# Fitting a minibinder to a Salinicoccus GIY-YIG protein

How does a small protein cover a greasy surface without stranding the polar groups around it? This site, on a GIY-YIG domain-containing protein from Salinicoccus, mixes aliphatic and aromatic side chains with hydroxyls and charges. Burying the former is favorable, while burying the latter costs energy unless they find partners.

Target sequence: MARQLRSMNKQLDRVMKNFGKESKRIWKTGIESAEISPSIIKTSDGRRAVDHKDLDEKIQKQFKLSDDEALVGVYLIYKGSNLFYVGHSTNIARRLKRHFSKPFEKKPSKKEKQLKPFNGVLEKRNMSIVIYRITDEQNYMFRKRLEKIISYNYVPEYLKWAYGSGEDEDVRKQKIRTSHKRTTA

Starting binder: MERVYRPRRRRDGEEVTAEFIRRDDGTYSVRARLGDKEVSKESSRKPDIVVFLLLSGILTDEEIREIEKP

Predicted starting complex, target first:
Amino acid sequence: MARQLRSMNKQLDRVMKNFGKESKRIWKTGIESAEISPSIIKTSDGRRAVDHKDLDEKIQKQFKLSDDEALVGVYLIYKGSNLFYVGHSTNIARRLKRHFSKPFEKKPSKKEKQLKPFNGVLEKRNMSIVIYRITDEQNYMFRKRLEKIISYNYVPEYLKWAYGSGEDEDVRKQKIRTSHKRTTA
Amino acid sequence: MERVYRPRRRRDGEEVTAEFIRRDDGTYSVRARLGDKEVSKESSRKPDIVVFLLLSGILTDEEIREIEKP
């Protein structure tokens, strides 16, 4: 039996413990969710980008935000039916704009290389974003737990790329360590 | 394939019901009820169903995992 599989199952059990009670506390005030599909435009250099004005307007309208109000919560980026990325943020619109920012230069920086898979999502024209508004600033750990629960169950495409390529400086350091310790499979 | 979750008595005596269906076309459907609260969700994306159930608070973590398993 693979040690990695057992370790992941134990971590999921721990992360999910008492999650339902905390979710009930947050759910009492109403859980807001929506799916948006931001417009994809061509920039002057011919690349595809997210229309930032359209993204802001869709988010503001869908969640009835005031002018300076930031959308806080957890978001799932889909490429068709496939889960590409799961994130959390205290300003989801800004975070999404950063994910899809134009970084392409002849010699991209390390951070720009980490954006490469997000550009692939733009190429497919089948992106959608599901957002769960979790507005309590004190609920940072709840948003982080939810992101982990989803990631452990469904392993987003971005994590598969980051783990397999080694270009990400190890968002999940323990996965690298377990690969060196598997000698008894 | 279709799955139906049987009612389970919880420690506080509350009864929960749930129906989870995976259709051949890859869509998922869930309907769950706890007392007066009933929720339903359909999606071609299984994570949408799971996150919806987690946030609704109607099912426990164990109940969601039991419904989710093949």

All structures and binding effects here are computed predictions, not measurements. Each step makes substitutions in the binder and compares the result with the best design so far.

## Step 1: p.Leu55Ala and p.Asp61Lys

Problem: Binder Leu55, in the first helix, rests against target Ile31, Tyr132, Phe142 and Leu146, while binder Asp61 touches target Met16. What do alanine and lysine do here?

Solution: The pair is predicted to be damaging, with no reliable docking, so the starting design stays. Alanine probably leaves the hydrophobic patch underfilled, though the charge reversal may contribute.

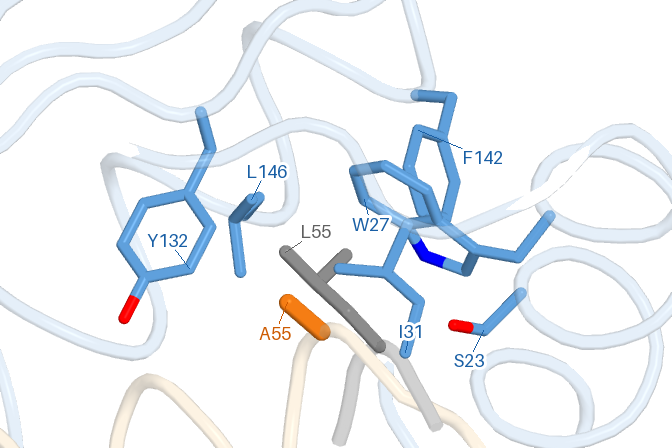
The p.Leu55Ala site, with the old side chain gray, the new one orange and target residues, including Ile31, Tyr132 and Phe142, blue. The close-ups each come from a single predicted structure, whose polar contacts are dashed; the text goes by what most predictions agree on, which may be fewer bonds.

## Step 2: p.Lys37Gln and p.Arg45Tyr

Problem: Binder Lys37 lies against target Trp27. The binder's loop residue Arg45 forms a salt bridge with target Glu35, touches Tyr78, and hydrogen-bonds to Ser128 and the Gly80 backbone. How do glutamine and tyrosine compare?

Solution: The predicted effect is strongly negative, and the binder's placement becomes uncertain. Tyrosine presumably cannot reproduce arginine's charged, branching network.

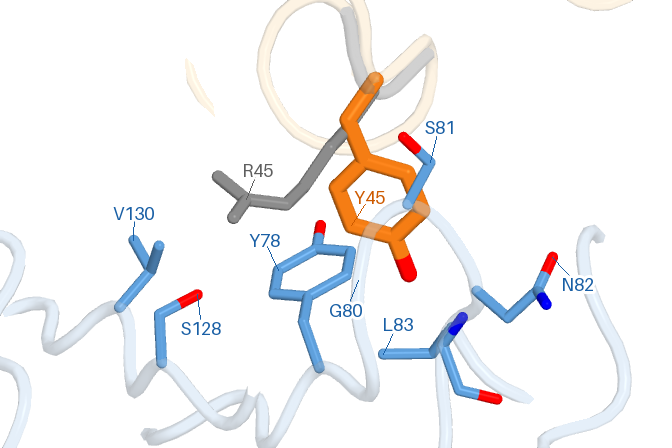
p.Arg45Tyr, overlaid on the earlier pose, near target Tyr78, Gly80 and Ser128.

## Step 3: p.Val51Lys and p.Leu54Phe

Problem: Binder Val51 nestles among target Tyr132, Leu146 and Ile150, and binder Leu54 meets target Phe19. What follows from lysine and phenylalanine?

Solution: Together they are predicted to be very damaging, and no dependable complex emerges. Burying a charge is likely costly, and the ring may crowd its neighbors.

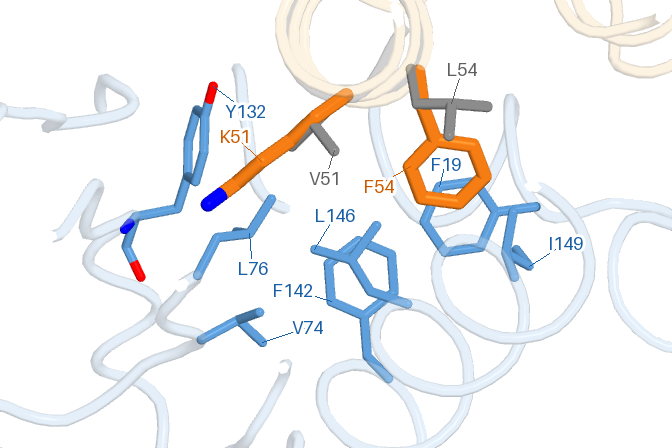
p.Val51Lys and p.Leu54Phe, overlaid on the earlier pose, near target Phe19, Tyr132 and Leu146.

## Step 4: p.Asp48Val and p.Leu55Ser

Problem: Binder Asp48 touches and hydrogen-bonds to target Tyr78, while Leu55 covers the patch around target Phe142. What if they become valine and serine?

Solution: The predicted effect is sharply negative, leaving the binding mode unresolved. Valine's side chain cannot hydrogen-bond, and small, polar serine probably covers the patch poorly.

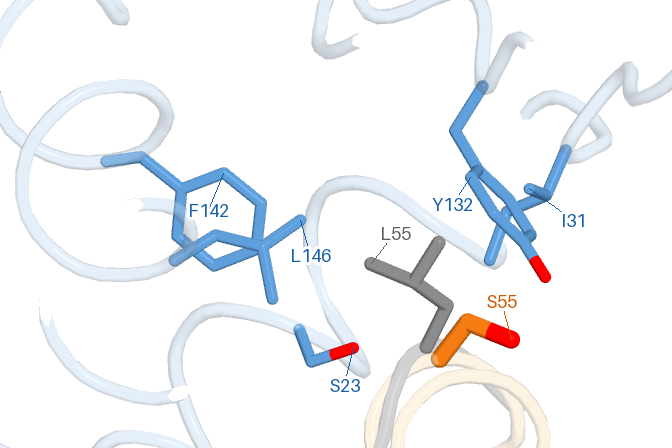
p.Leu55Ser, overlaid on the earlier pose, near target Ile31, Tyr132 and Phe142.

## Step 5: p.Asp48Met and p.Phe52Pro

Problem: Binder Asp48 engages target Tyr78, whereas binder Phe52 only grazes target Tyr132. How do methionine and proline fare?

Solution: This combination is predicted to be severely damaging, with no trustworthy placement. Methionine likely forfeits the hydrogen bond, and proline, lacking an amide hydrogen, may disrupt the helix.

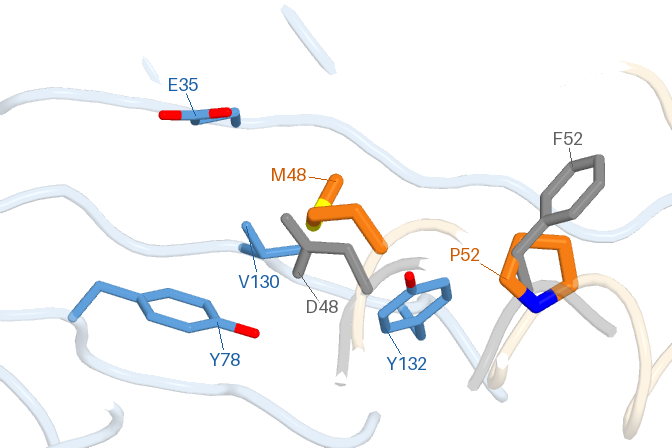
p.Asp48Met and p.Phe52Pro, overlaid on the earlier pose, near target Tyr78, Val130 and Tyr132.

## Step 6: p.Arg45Lys and p.Gly57Ser

Problem: Binder Arg45 links target Glu35, Gly80 and Ser128, and the binder's loop residue Gly57 brushes target Ser23 and Lys24. What do lysine and serine change?

Solution: The predicted effect is negative, and the docking is uncertain. Lysine keeps the charge but may not bridge the same partners, while serine could constrain the loop.

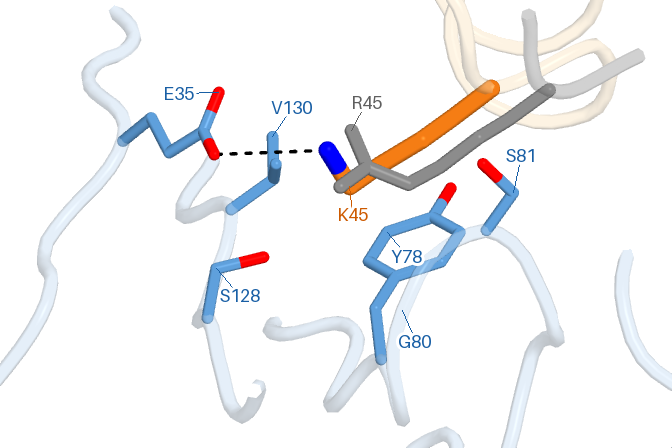
p.Arg45Lys near target Glu35, Gly80 and Ser128.

## Step 7: p.Asp48Asn and p.Phe52Leu

Problem: Binder Asp48 hydrogen-bonds to target Tyr78, and Phe52 skims target Tyr132. What happens with asparagine and leucine?

Solution: The pair is predicted to be highly advantageous and is carried forward. Asn48 keeps the Tyr78 contacts, touches target Val130 and adds a backbone hydrogen bond with target Tyr132. Leu52 meets target Ile31. Binder Pro47, Val50 and Val51 gain target Leu83, Ile150 and Leu76, respectively, although binder Leu54 loses its backbone hydrogen bond to target Ser23. A neutral amide may be easier to bury, and leucine may seat the helix better, but their contributions cannot be separated.

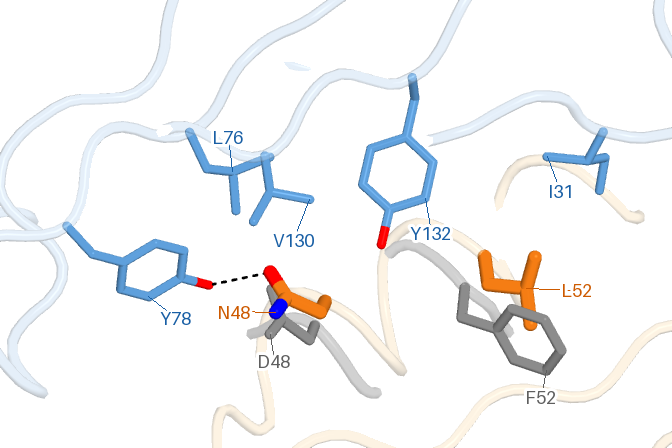
p.Asp48Asn and p.Phe52Leu near target Ile31, Tyr78, Val130 and Tyr132.

## Step 8: p.Val51Tyr and p.Glu68Asp

Problem: Binder Val51 now touches target Leu76, Tyr132, Leu146 and Ile150. Binder Glu68, in the second helix, hydrogen-bonds to target Asn153. How do tyrosine and aspartate compare?

Solution: A large negative effect is predicted, without a credible bound structure. Tyrosine probably overfills the pocket, and aspartate may fall short of Asn153.

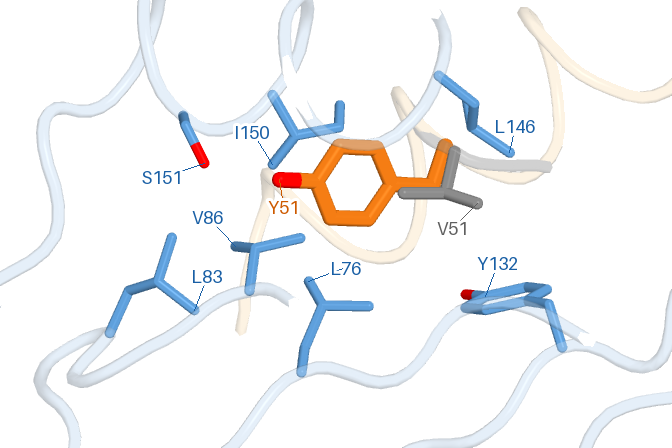
p.Val51Tyr, overlaid on the earlier pose, near target Leu76, Tyr132 and Ile150.

## Step 9: p.Val50His and p.Val51Ala

Problem: Binder Val50 leans on target Ile150 and Tyr154, beside Val51 in its hydrophobic pocket. What do histidine and alanine bring?

Solution: They are predicted to be very damaging, and the binder finds no clear position. Histidine may be too bulky or polar, and alanine likely leaves a cavity.

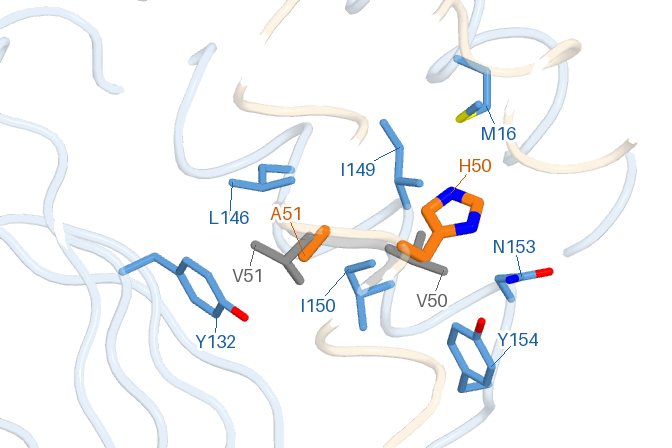
p.Val50His and p.Val51Ala, overlaid on the earlier pose, near target Tyr132, Ile150 and Tyr154.

## Step 10: p.Arg45Glu and p.Leu54Ile

Problem: Binder Arg45 pairs with target Glu35, and Leu54 now contacts target Met16, Phe19, Leu146 and Ile149. What follows from glutamate and isoleucine?

Solution: The predicted effect is strongly negative, with the interface left undefined. Glutamate would be expected to repel Glu35, and isoleucine's branching near the backbone may fit poorly.

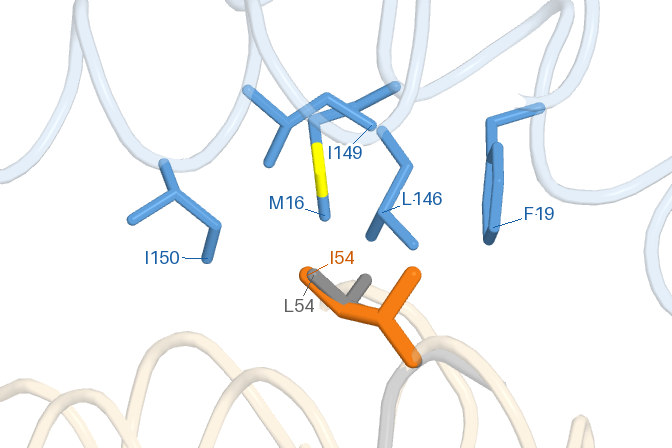
p.Leu54Ile, overlaid on the earlier pose, near target Met16, Phe19 and Ile149.

## Step 11: p.Leu54Phe and p.Asp61Arg

Problem: Binder Leu54 sits against target Phe19 and its neighbors, and Asp61 touches target Met16. How do phenylalanine and arginine fare?

Solution: The pair is predicted to be severely damaging, yielding no reliable arrangement. Both repeat features of earlier setbacks, a ring at 54 and a positive charge at 61, so either could be responsible.

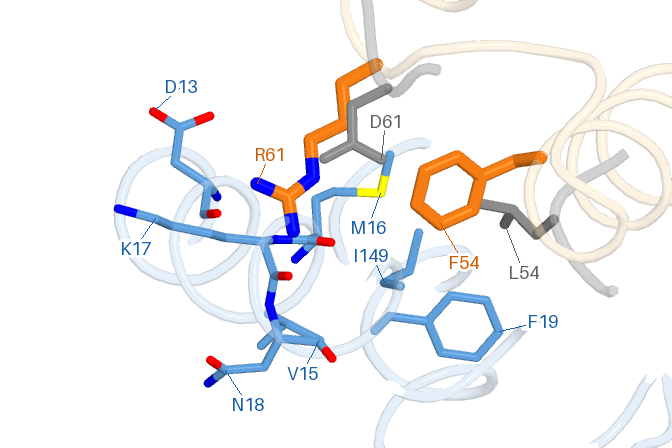
p.Leu54Phe and p.Asp61Arg, overlaid on the earlier pose, near target Asp13, Met16 and Phe19.

## Step 12: p.Arg3Lys and p.Glu68Ile

Problem: Binder Arg3, in the first strand, has no lasting target contact, while Glu68 hydrogen-bonds to target Asn153. What do lysine and isoleucine change?

Solution: The predicted effect is positive, and both substitutions are kept. Lys3 stays off the interface, and Ile68 rests against Asn153. Binder Leu54 regains its backbone hydrogen bond to target Ser23, and binder Arg65 touches target Met16. Packing may suit position 68 better than an exposed hydrogen bond, though neither substitution is tested alone.

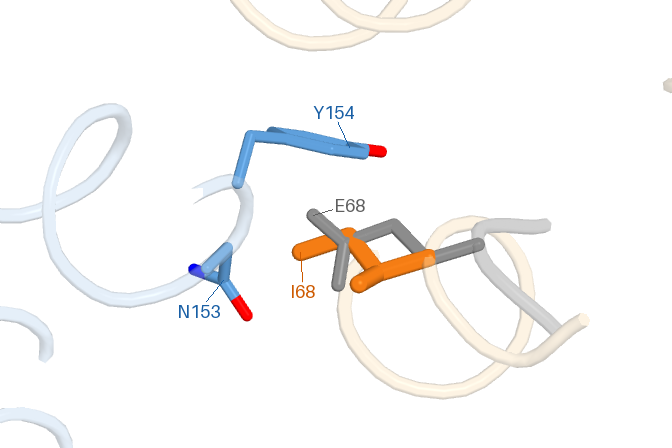
p.Glu68Ile near target Asn153 and Tyr154.

## Step 13: p.Val51Met and p.Leu55Tyr

Problem: Binder Val51 contacts target Leu76, Tyr132 and Ile150, and Leu55's patch now includes target Ile134. What happens with methionine and tyrosine?

Solution: These are predicted to be very damaging, and the docking is unresolved. Since smaller replacements also fare poorly, both positions probably need a close match in shape.

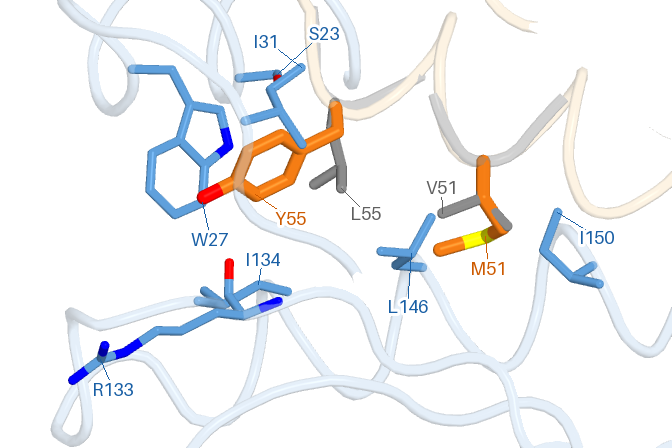
p.Val51Met and p.Leu55Tyr, overlaid on the earlier pose, near target Ile31, Ile134 and Ile150.

## Step 14: p.Glu2Asp and p.Tyr28Phe

Problem: Neither of the binder's strand residues Glu2 and Tyr28 holds a steady target contact. How do aspartate and phenylalanine compare?

Solution: They are predicted to be tolerated, with essentially no change, and are not carried forward. Both are conservative and remain off the interface, which likely explains this.

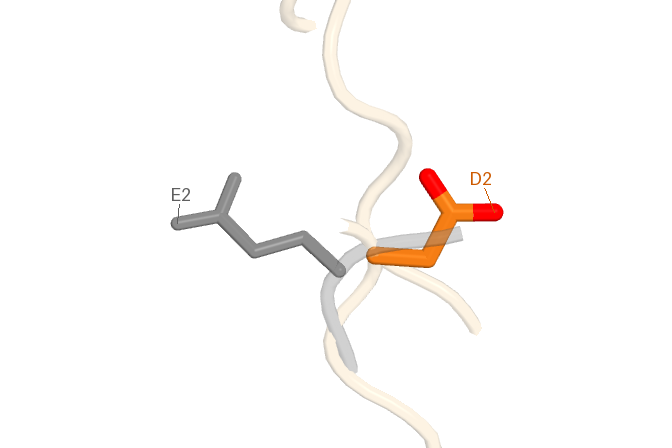
p.Glu2Asp, with no target residue near enough to draw.

## Step 15: p.Lys46Val and p.Gly57Gln

Problem: Binder Lys46 lies against target Tyr154, and Gly57 lightly touches target Gly20, Ser23 and Lys24. What do valine and glutamine do?

Solution: The predicted effect is strongly negative, with no convincing complex. Valine may not reach Tyr154, and glutamine, like serine earlier, may strain a loop suited to glycine.

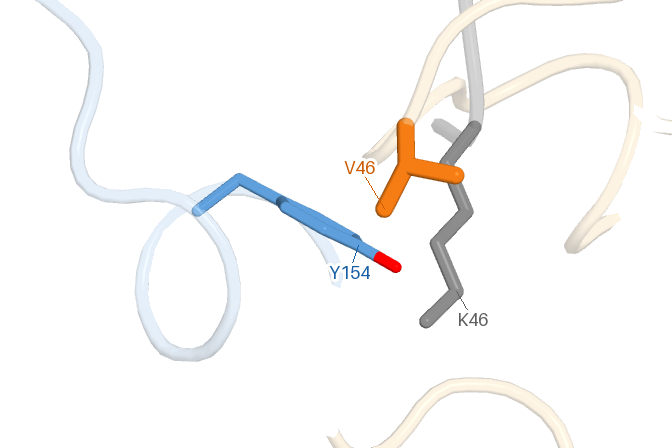
p.Lys46Val, overlaid on the earlier pose, near target Tyr154.

## The design overall

The best design comes from step 12 and carries p.Arg3Lys, p.Asp48Asn, p.Phe52Leu and p.Glu68Ile. It is predicted to bind far better than the start, with a confidently modelled interface.

Final binder: MEKVYRPRRRRDGEEVTAEFIRRDDGTYSVRARLGDKEVSKESSRKPNIVVLLLLSGILTDEEIREIIKP

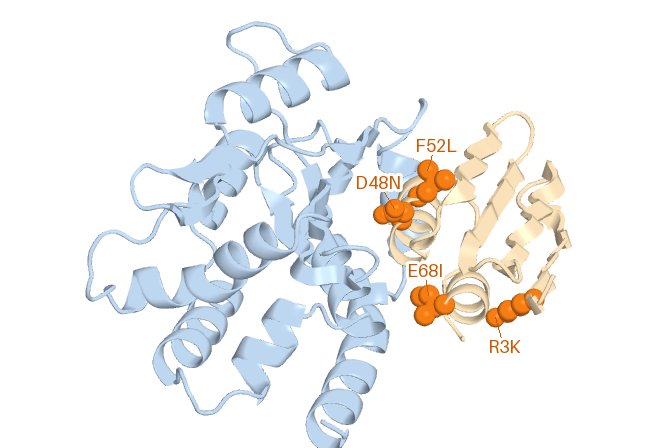
The final complex, with the target pale blue, the binder pale orange and side chains differing from the start as orange spheres.

## What this target wants

Because every substitution comes paired, preferences at single positions are inferences. The predictions favor a binder helix with snug aliphatic side chains: Val50 against target Ile150 and Tyr154, Val51 against Leu76 and Tyr132, Leu52 against Ile31, Leu54 against Phe19, and Leu55 against Phe142 and Leu146.

Around this core, they favor binder Arg45 for target Glu35, Gly80 and Ser128, and a neutral, hydrogen-bonding Asn48 for target Tyr78. Binder Lys46 and Ile68 rest on target Tyr154 and Asn153, and binder Arg65 pairs with target Asp13.

They disfavor resizing the binder's core residues at 50, 51, 54 and 55, burying charge among them, placing proline within the helix, replacing Arg45 or Gly57, and putting a nonpolar side chain at 48 or a positive one at 61.